# Fitting a nanobody to a bacterial DUF1036 protein

The target, a bacterial DUF1036 domain-containing protein: MQLHFRNSYGPRIWVAIMYYDTGCNSYGSPWATRGWWAIDYGTSAYVLNTNNRYAYFYAEAADGAVWAGPYGPIYVPQSAFSLCENIGQTGARIVGLREVYIPSDSHTVNLVP

The starting nanobody: EVQLVESGGGTVQPGGSLRLSCEVSGTGFTIYMLGWDRQAPGKQRELVATITVRGGSLYADSVKGRFAISRDKDKNTVYLEMNNLKPEDTAVYYCDVLSTPYGSSISHKSWGQGTQVTVSS

Computed backbone of the complex, before any changes:
């Protein structure tokens, strides 16, 4: 199952995700984190291929708008990253995540106002 | 509008304990995450601890094992239990809330006015 994000908001958006990855079990959780995808208005990014119908995201736009929710929280470094949940990072921000259900072989989350 | 009121700050000796409280009120939004930041004079505001309404929590490395964040599910109240306090914990502590107004997909972070914590050496 493929996950995409589309910027239907306006200013450039950066997306980070949390996704199922049993390789992270040695850190106490089967969840990995990855960022950042930069997505310009009217475009989409392919971010994940998974066999889990649930994934999680955080997004922020150049104008300060934020898409966050009650899942996680996780650390998000300023630079591009690929980590496991529960891995602390000096200087990283902590963000809450929004849940995504992936109902089909390809799903797009449409980031809107 | 989200309204935040912190309390419980004060002066303690090193090794002492304090409990901070933050009451969140207002209508027209859904709360997702609550937390505490701090700012010492001349320093940047830093995250101390955060908790989601689903119960997930994270702490800054400098306070892990000494501070505990919790919330009252029946009230919109978040607590910070601070134990084994050190002079470097001296700062203004700010409650924060992540919320989404009804009818919006965009999250907003709100901050209280802060409460002073002073650990005298």
């Amino acid at each position: 199952m493929q996950l995409h994000f589309r910027n239907s908001y306006g200013p450039r958006i950066w997306v980070a995700i949390m996704y199922y990855d049993t390789g992270c079990n040695s850190y106490g959780s089967p969840w990995a984190t990855r960022g950042w995808w930069a997505i310009d208005y009217g475009t989409s990014a392919y971010v994940l291929n998974t066999n889990n119908r649930y994934a999680y995201f955080y997004a922020e736009a150049a104008d300060g708008a934020v898409w966050a929710g009650p899942y996680g929280p996780i650390y998000v470094p300023q630079s591009a990253f690929s980590l496991c949940e529960n891995i602390g990072q000096t200087g990283a921000r902590i963000v809450g995540l929004r849940e995504v259900y992936i109902p089909s072989d390809s799903h797009t989350v449409n980031l809107v106002p | 509008e989200v309204q935040l009121v912190e309390s419980g700050g004060g002066t303690v000796q090193p090794g002492g304990s304090l409990r901070l409280s933050c009451e969140v009120s207002g209508t027209g939004f859904t709360i997702y995450m609550l937390g505490w930041d701090r700012q010492a004079p001349g320093k940047q505001r830093e995250l101390v601890a955060t908790i989601t309404v689903r119960g997930g929590s994270l702490y800054a490395d400098s306070v892990k094992g000494r501070f505990a964040i919790s919330r009252d599910k029946d009230k919109n109240t978040v607590y910070l239990e601070m134990n084994n306090l050190k002079p470097e914990d001296t700062a203004v502590y700010y409650c924060d809330v992540l919320s989404t107004p009804y009818g919006s997909s965009i999250s907003h972070k709100s901050w209280g006015q802060g409460t002073q914590v002073t650990v005298s050496s």

The site combines strand and loop residues. The binder's CDR1 rests against target Gly69, Pro70 and Val95, while CDR2 follows the target from Pro70 to Tyr75 and reaches Ile94. CDR3 pairs with the backbone of target Val66 and meets target Tyr9, Ala65, Trp67, Ala68, Arg98, Val112 and Pro113.

Numbering is sequential along each chain and follows no antibody scheme. Every structure and binding effect here is computed rather than measured. Each design is made from, and compared with, the best so far, called the working design.

## Arg54Val

Problem: Which way does Arg54Val, in CDR2, shift predicted affinity?

Solution: Sharply downward. Binder Arg54 lies against target Pro70 and Tyr71, and with valine the nanobody cannot be placed reliably. A long, flexible side chain may reach these rings where a short, branched one cannot. Arginine stays.

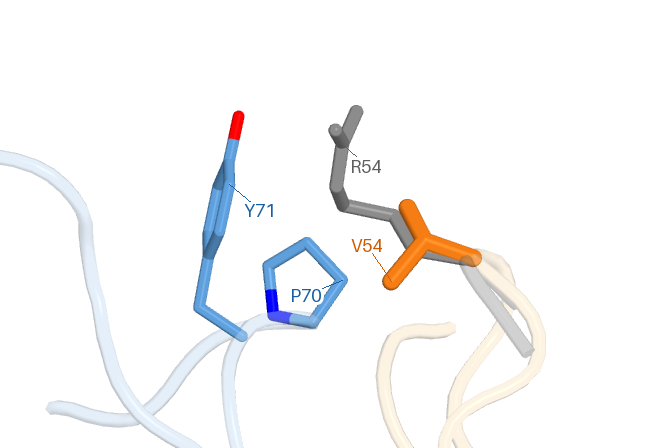
Arg54Val overlaid on the earlier pose, with the old side chain gray, the new one orange, and target Pro70 and Tyr71 blue. Only one of the repeated predictions is pictured each time, with dashes for its possible hydrogen bonds; the text follows the consensus of the predictions, so the two can differ.

## Ser107Phe

Problem: Is Ser107Phe, in CDR3, predicted to bind worse than the working design?

Solution: Yes, far worse. Binder Ser107 sits against target Val66, pairs with it backbone to backbone, and hydrogen-bonds to target Arg98 and the Ala68 backbone. The variant has no dependable pose. Phenylalanine lacks the hydroxyl and probably crowds the paired backbones, so serine remains.

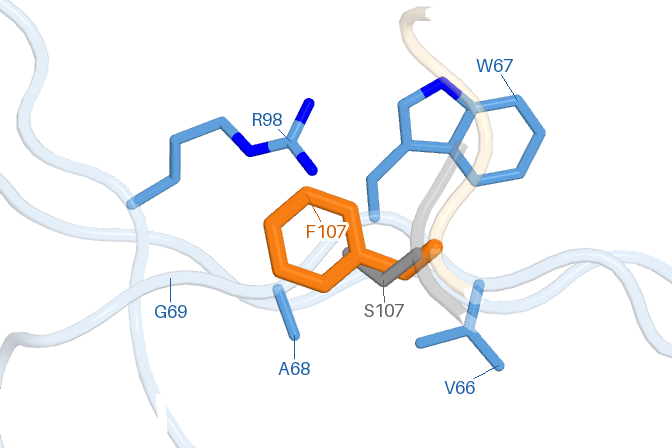
Ser107Phe overlaid on the earlier pose, beside target Val66, Ala68 and Arg98.

## Ser105Trp+Ser107Met

Problem: In the model, does Ser105Trp+Ser107Met tighten or loosen the complex?

Solution: It loosens it greatly. Binder Ser105, also in CDR3, hydrogen-bonds to target Trp67 and the backbone of Val112 and Pro113, while its own backbone bonds to target Arg98. With both serines enlarged, no convincing complex emerges. Crowding is plausible, though neither replacement can be blamed alone. Both are discarded.

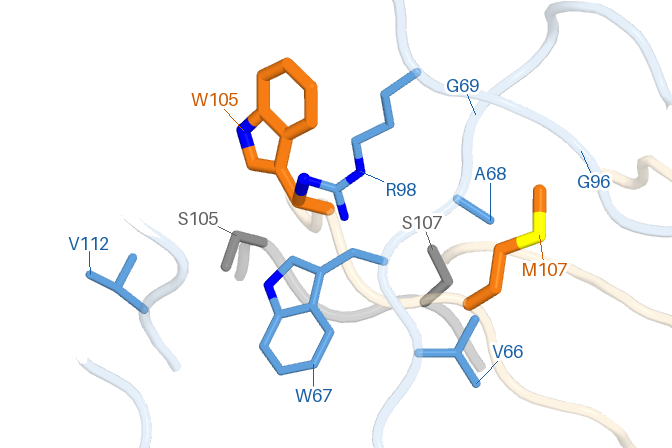
Ser105Trp+Ser107Met with target Val66, Trp67, Arg98 and Val112.

## Ile106Arg

Problem: Predict the direction in which Ile106Arg, in CDR3, shifts affinity.

Solution: Downward; predicted affinity drops steeply. Binder Ile106 nestles among target Tyr9, Ala65, Trp67 and Pro113. Arginine adds a hydrogen bond to Tyr9 but gives up Pro113. Binder Ser105 also loses its bond to target Trp67, and contacts around target Val66 and Ala68 rearrange. The new bond probably cannot repay putting a charge in this largely nonpolar patch. Isoleucine stays.

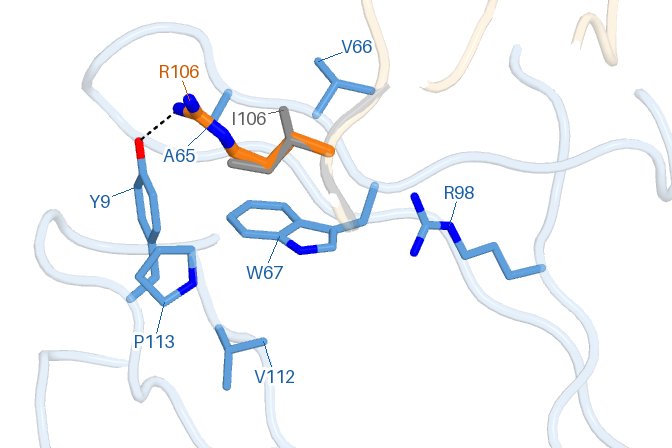
Ile106Arg among target Tyr9, Ala65, Trp67 and Pro113.

## Ser105Ala+Lys109Arg

Problem: Is Ser105Ala+Lys109Arg, in CDR3, expected to bind worse than the working design?

Solution: No, it is predicted to bind better. Binder Ala105 gives up serine's side-chain hydrogen bonds, keeps the backbone bond to target Arg98 and rests against target Val112. Binder position 109 has no persistent contact before or after. Elsewhere, binder Tyr32 takes over from Leu98 against target Ala68, binder Ser107 gains a bond to the target's Val66 backbone, and binder Thr50 leaves target Pro73.

A methyl group may be cheaper to bury here than a hydroxyl, but the gain belongs to the pair. Both replacements enter the working design.

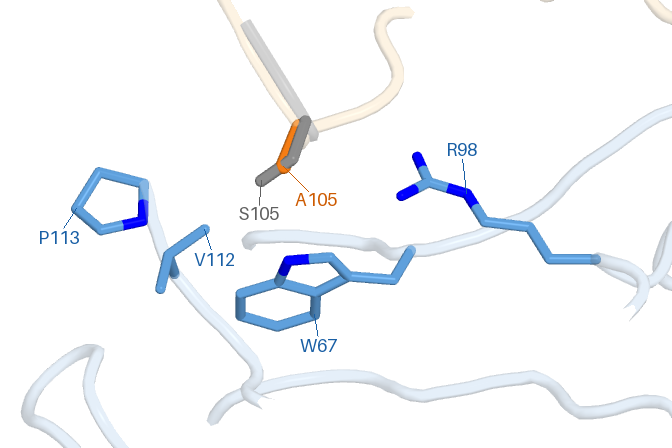
Ser105Ala with target Trp67, Arg98, Val112 and Pro113.

## Tyr32His

Problem: Does Tyr32His, in CDR1, tighten or loosen the modelled complex?

Solution: It tightens it. The smaller ring stays against target Gly69 and Pro70 but releases Ala68, and binder Ser107 loses its recently added bond. Meanwhile, binder Met33 reaches target Gly96, binder Thr50 regains target Pro73, and binder framework residue Lys64 hydrogen-bonds to target Tyr75. Histidine may let the wider surface settle more closely. It joins Ala105 and Arg109 in the working design.

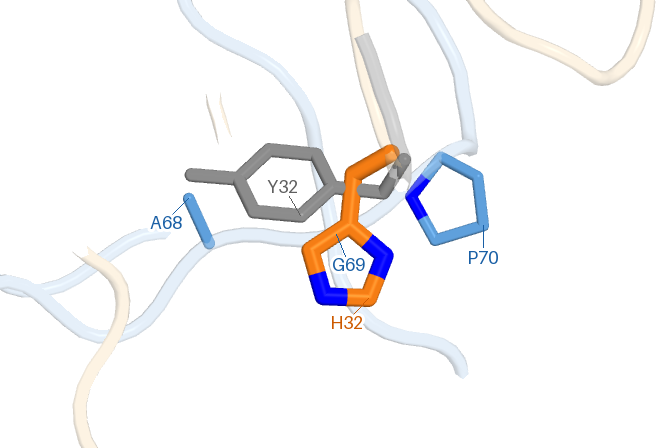
Tyr32His beside target Ala68, Gly69 and Pro70.

## Ala105Leu+Ile106Phe

Problem: In which direction does Ala105Leu+Ile106Phe move predicted affinity?

Solution: Far downward. Binder Ala105 and Ile106 fit against the target's C-terminal residues and the patch around its Trp67, whereas the larger pair yields no trustworthy pose. Both newcomers are hydrophobic, which suggests that size and shape matter too, though their separate effects are unknown. Neither is kept.

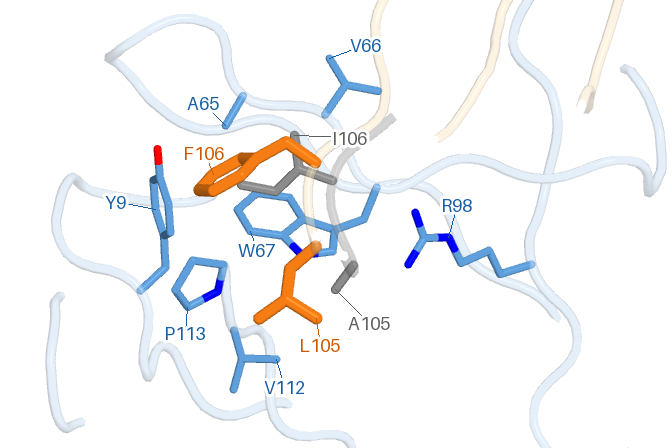
Ala105Leu+Ile106Phe overlaid on the earlier pose, near target Tyr9, Trp67, Val112 and Pro113.

## Ile31Leu+Gly56Asn

Problem: Is Ile31Leu+Gly56Asn a worse predicted binder than the working design?

Solution: No, it is about equivalent. Position 31 in CDR1 makes no lasting contact with either side chain. In CDR2, Gly56 only grazes target Gly72 and Pro73, while asparagine hydrogen-bonds to the Gly72 backbone. Binder Thr50 and Lys64 lose target Pro73 and Tyr75, respectively, perhaps offsetting that bond. The working design stands.

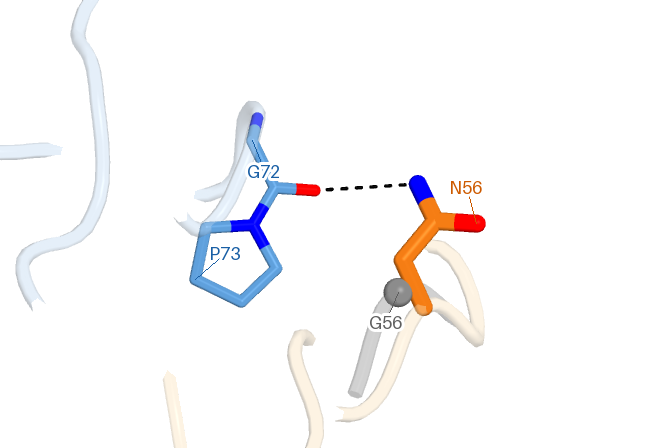
Gly56Asn beside target Gly72 and Pro73.

## Thr52Asn

Problem: Does Thr52Asn, in CDR2, make the computed complex tighter or looser?

Solution: Looser. Binder Thr52 bonds to the backbone of target Pro70 and presses against Pro70 and Pro73. Asparagine adds a bond to the target's Gly72 backbone but loses Pro73. Binder Met33 trades target Val95 for Pro73, and binder Lys64 releases target Tyr75. The extra hydrogen bond apparently does not cover these changes, so threonine stays.

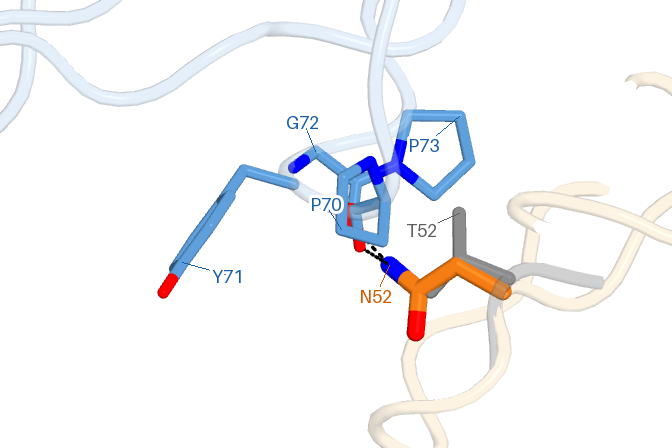
Thr52Asn with target Pro70, Gly72 and Pro73.

## Ala105Asp

Problem: Predict how Ala105Asp shifts affinity for the target.

Solution: Expected affinity falls a long way. Target Arg98 might look like a salt-bridge partner, but it bonds to the backbone of binder Ala105, which otherwise meets nonpolar target Val112. With aspartate, the pose becomes uncertain. Burying a carboxylate there, near the target's C-terminus, is probably costly. Alanine is retained.

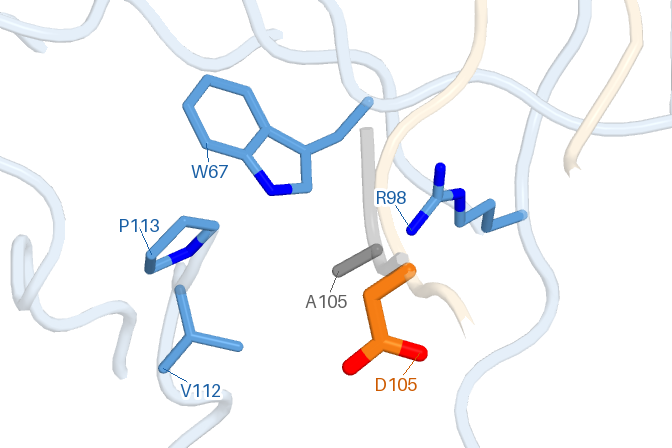
Ala105Asp overlaid on the earlier pose, near target Arg98, Val112 and Pro113.

## Thr52Phe+Arg54Met

Problem: Is predicted binding worse with Thr52Phe+Arg54Met?

Solution: No, it is much the same. Binder Phe52 loses threonine's hydrogen bond but extends its packing to target Gly72, Ile94, Val95 and Gly96. Binder Met54 still covers target Pro70 and Tyr71, and the CDR2 backbone gains bonds to target Pro70 and Gly72. However, binder Met33 loses target Val95 and Gly96, and binder Thr50 loses target Pro73.

The ring seems largely to take over surface its neighbours already cover. Methionine hints that reach matters more than charge at 54, at least in this pairing. Neither is adopted.

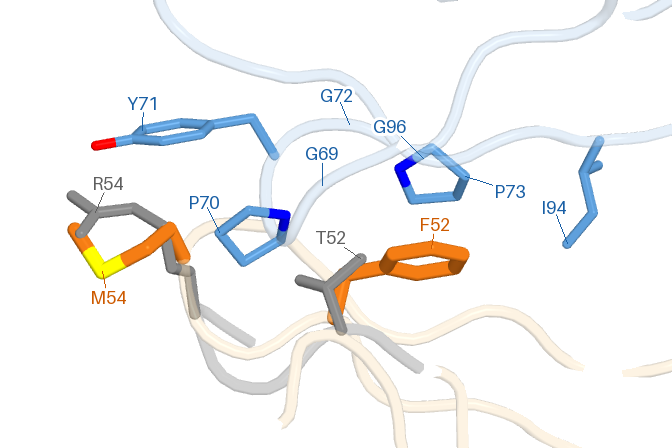
Thr52Phe+Arg54Met with target Pro70, Tyr71, Pro73, Ile94 and Gly96.

## Gly56Asn

Problem: In the model, does Gly56Asn alone tighten or loosen the complex?

Solution: Neither to any clear degree. Binder Asn56 again turns a glancing contact into a hydrogen bond with the target's Gly72 backbone, now with no losses elsewhere. That bond may merely replace one to water. Glycine stays.

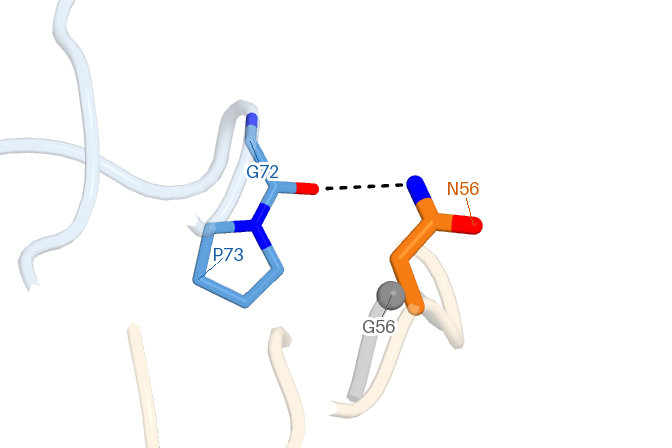
Gly56Asn next to target Gly72 and Pro73.

## Ser57Thr

Problem: Which way does Ser57Thr, in CDR2, move computed affinity?

Solution: Neither way; it is about unchanged. Both residues only brush target Pro73, so the added methyl presumably finds little to cover. Binder Lys64 loses its bond to target Tyr75 without evident cost. Serine is kept.

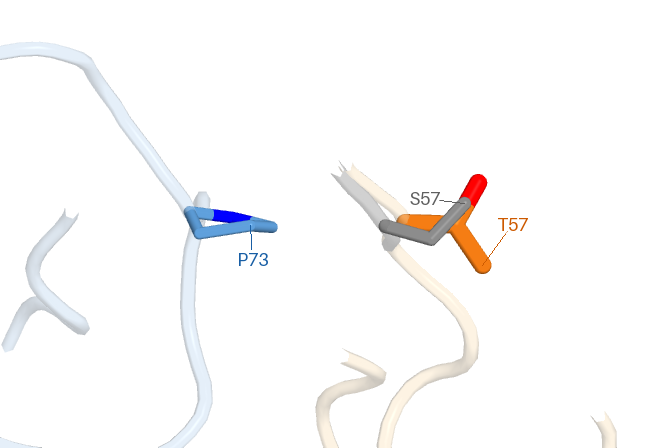
Ser57Thr beside target Pro73.

## Gly56Asn+Ser107Gly

Problem: Is Gly56Asn+Ser107Gly predicted to bind worse than the working design?

Solution: Yes, much worse. Binder Asn56 bonds to target Gly72 as before. Binder Gly107 keeps the backbone pairing with target Val66 but loses the packing there and the bonds to target Ala68 and Arg98. Since Gly56Asn alone is neutral, Ser107Gly is the likely cause, through lost contacts and perhaps a floppier loop. The pair is dropped.

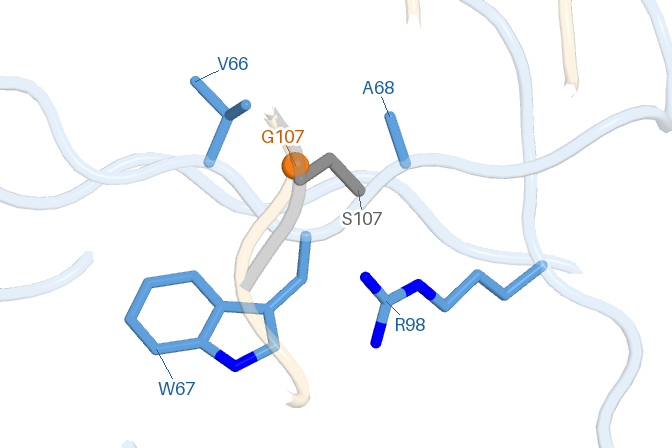
Ser107Gly with target Val66, Ala68 and Arg98.

## His32Arg+Thr52Asn

Problem: Does His32Arg+Thr52Asn tighten or loosen the modelled complex?

Solution: It loosens it severely. Binder His32 and Thr52 both lean on target Pro70, and replacing them leaves no reliable placement. Thr52Asn alone does less harm, so a long, charged arginine beside target Gly69 and Pro70 probably adds to the loss. Neither is carried forward.

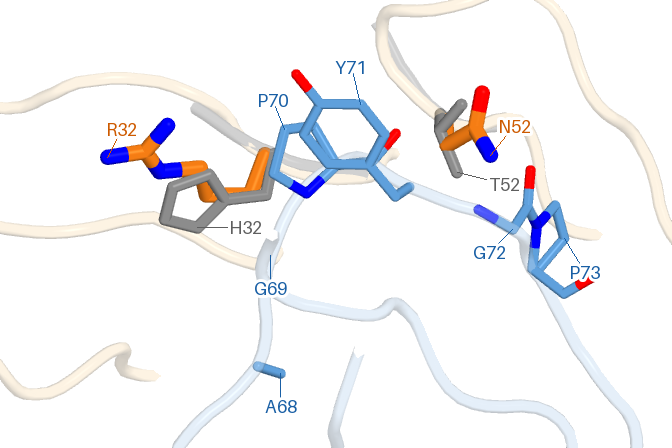
His32Arg+Thr52Asn overlaid on the earlier pose, along target Ala68 to Pro73.

## Ser57Gly

Problem: Predict the direction in which Ser57Gly shifts affinity.

Solution: Predicted affinity holds roughly level. Like serine, glycine merely skims target Pro73. Binder Thr50 and Lys64 let go of target Pro73 and Tyr75, respectively, which suggests that those contacts contribute little. The working design is unchanged.

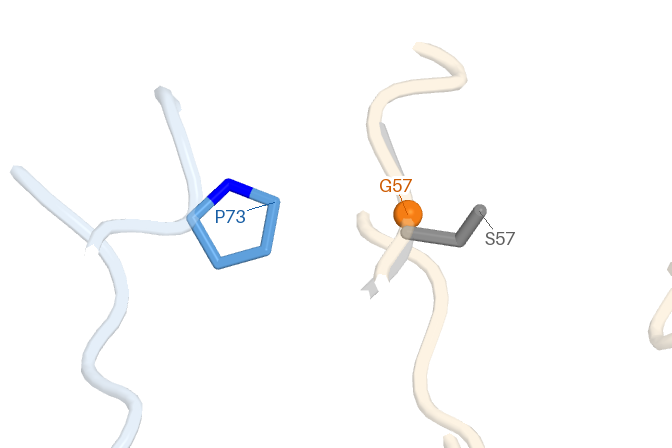
Ser57Gly beside target Pro73.

## Arg109Leu

Problem: Is Arg109Leu a worse predicted binder than the working design?

Solution: Yes, by a wide margin. The variant has no credible pose, yet binder Arg109 has no regular partner on the target, so the contacts do not explain this. An effect on CDR3 shape is one possibility. Arginine stays.

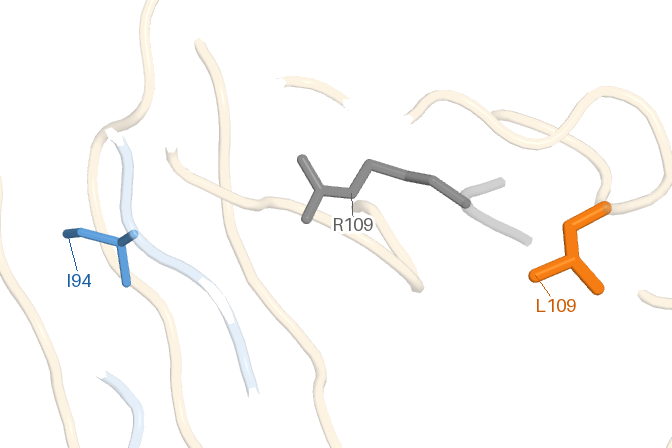
Arg109Leu overlaid on the earlier pose, with target Ile94.

## Thr52Ser+Leu58Val

Problem: In the model, does Thr52Ser+Leu58Val, in CDR2, tighten or loosen the complex?

Solution: Neither; it fares about the same. Binder Ser52 keeps the bond to the target's Pro70 backbone but loses threonine's packing. Binder Val58 holds target Pro73, Tyr75 and Ile94 while losing Ile74. Binder Met33 moves from target Val95 and Gly96 to Pro73, which binder Thr50 leaves. The remaining contacts apparently suffice, but the pair is not adopted.

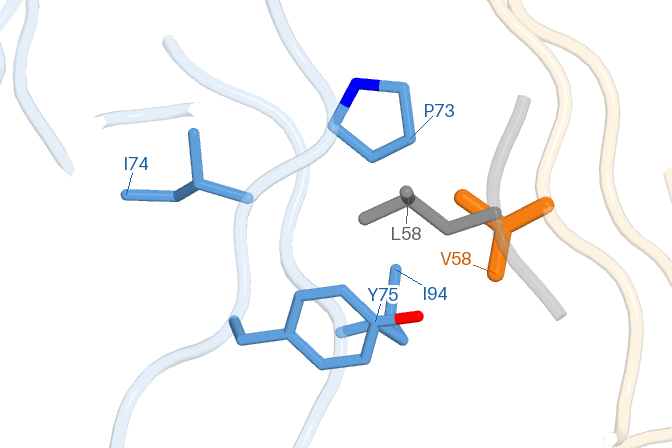
Leu58Val with target Pro73, Ile74, Tyr75 and Ile94.

## Tyr32His+Ser105Ala+Lys109Arg

The best design overall carries Tyr32His+Ser105Ala+Lys109Arg. It is predicted to bind far better than the starting nanobody, and its interface is modelled with confidence.

Its sequence: EVQLVESGGGTVQPGGSLRLSCEVSGTGFTIHMLGWDRQAPGKQRELVATITVRGGSLYADSVKGRFAISRDKDKNTVYLEMNNLKPEDTAVYYCDVLSTPYGSAISHRSWGQGTQVTVSS

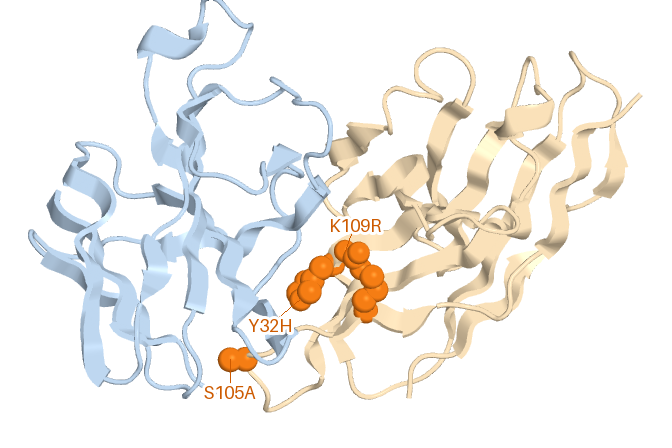
The final complex, with the target pale blue, the binder pale orange, and binder His32, Ala105 and Arg109 as orange spheres.

## What this target wants from a binder

The predictions favor a closely fitted CDR3: a small, uncharged residue at 105 beside target Val112, isoleucine at 106 against target Tyr9 and Trp67, and serine at 107 to pair with target Val66 and bond to Ala68 and Arg98. Alanine at 105 is favored together with arginine at 109.

Along the target's Gly69 to Tyr75 stretch, they favor histidine at binder position 32, a long side chain at 54 and an aliphatic one at 58. Threonine suits binder position 52, where serine and phenylalanine are tolerated in the pairs tried. Binder positions 56 and 57 accept modest changes without gain.

The predictions argue against bulk across binder positions 105 to 107, aspartate at 105, arginine at 106 and glycine at 107. They also disfavor valine at 54, leucine at 109, asparagine at 52 and probably arginine at 32. An added hydrogen bond is not by itself a reason to expect tighter binding at this site.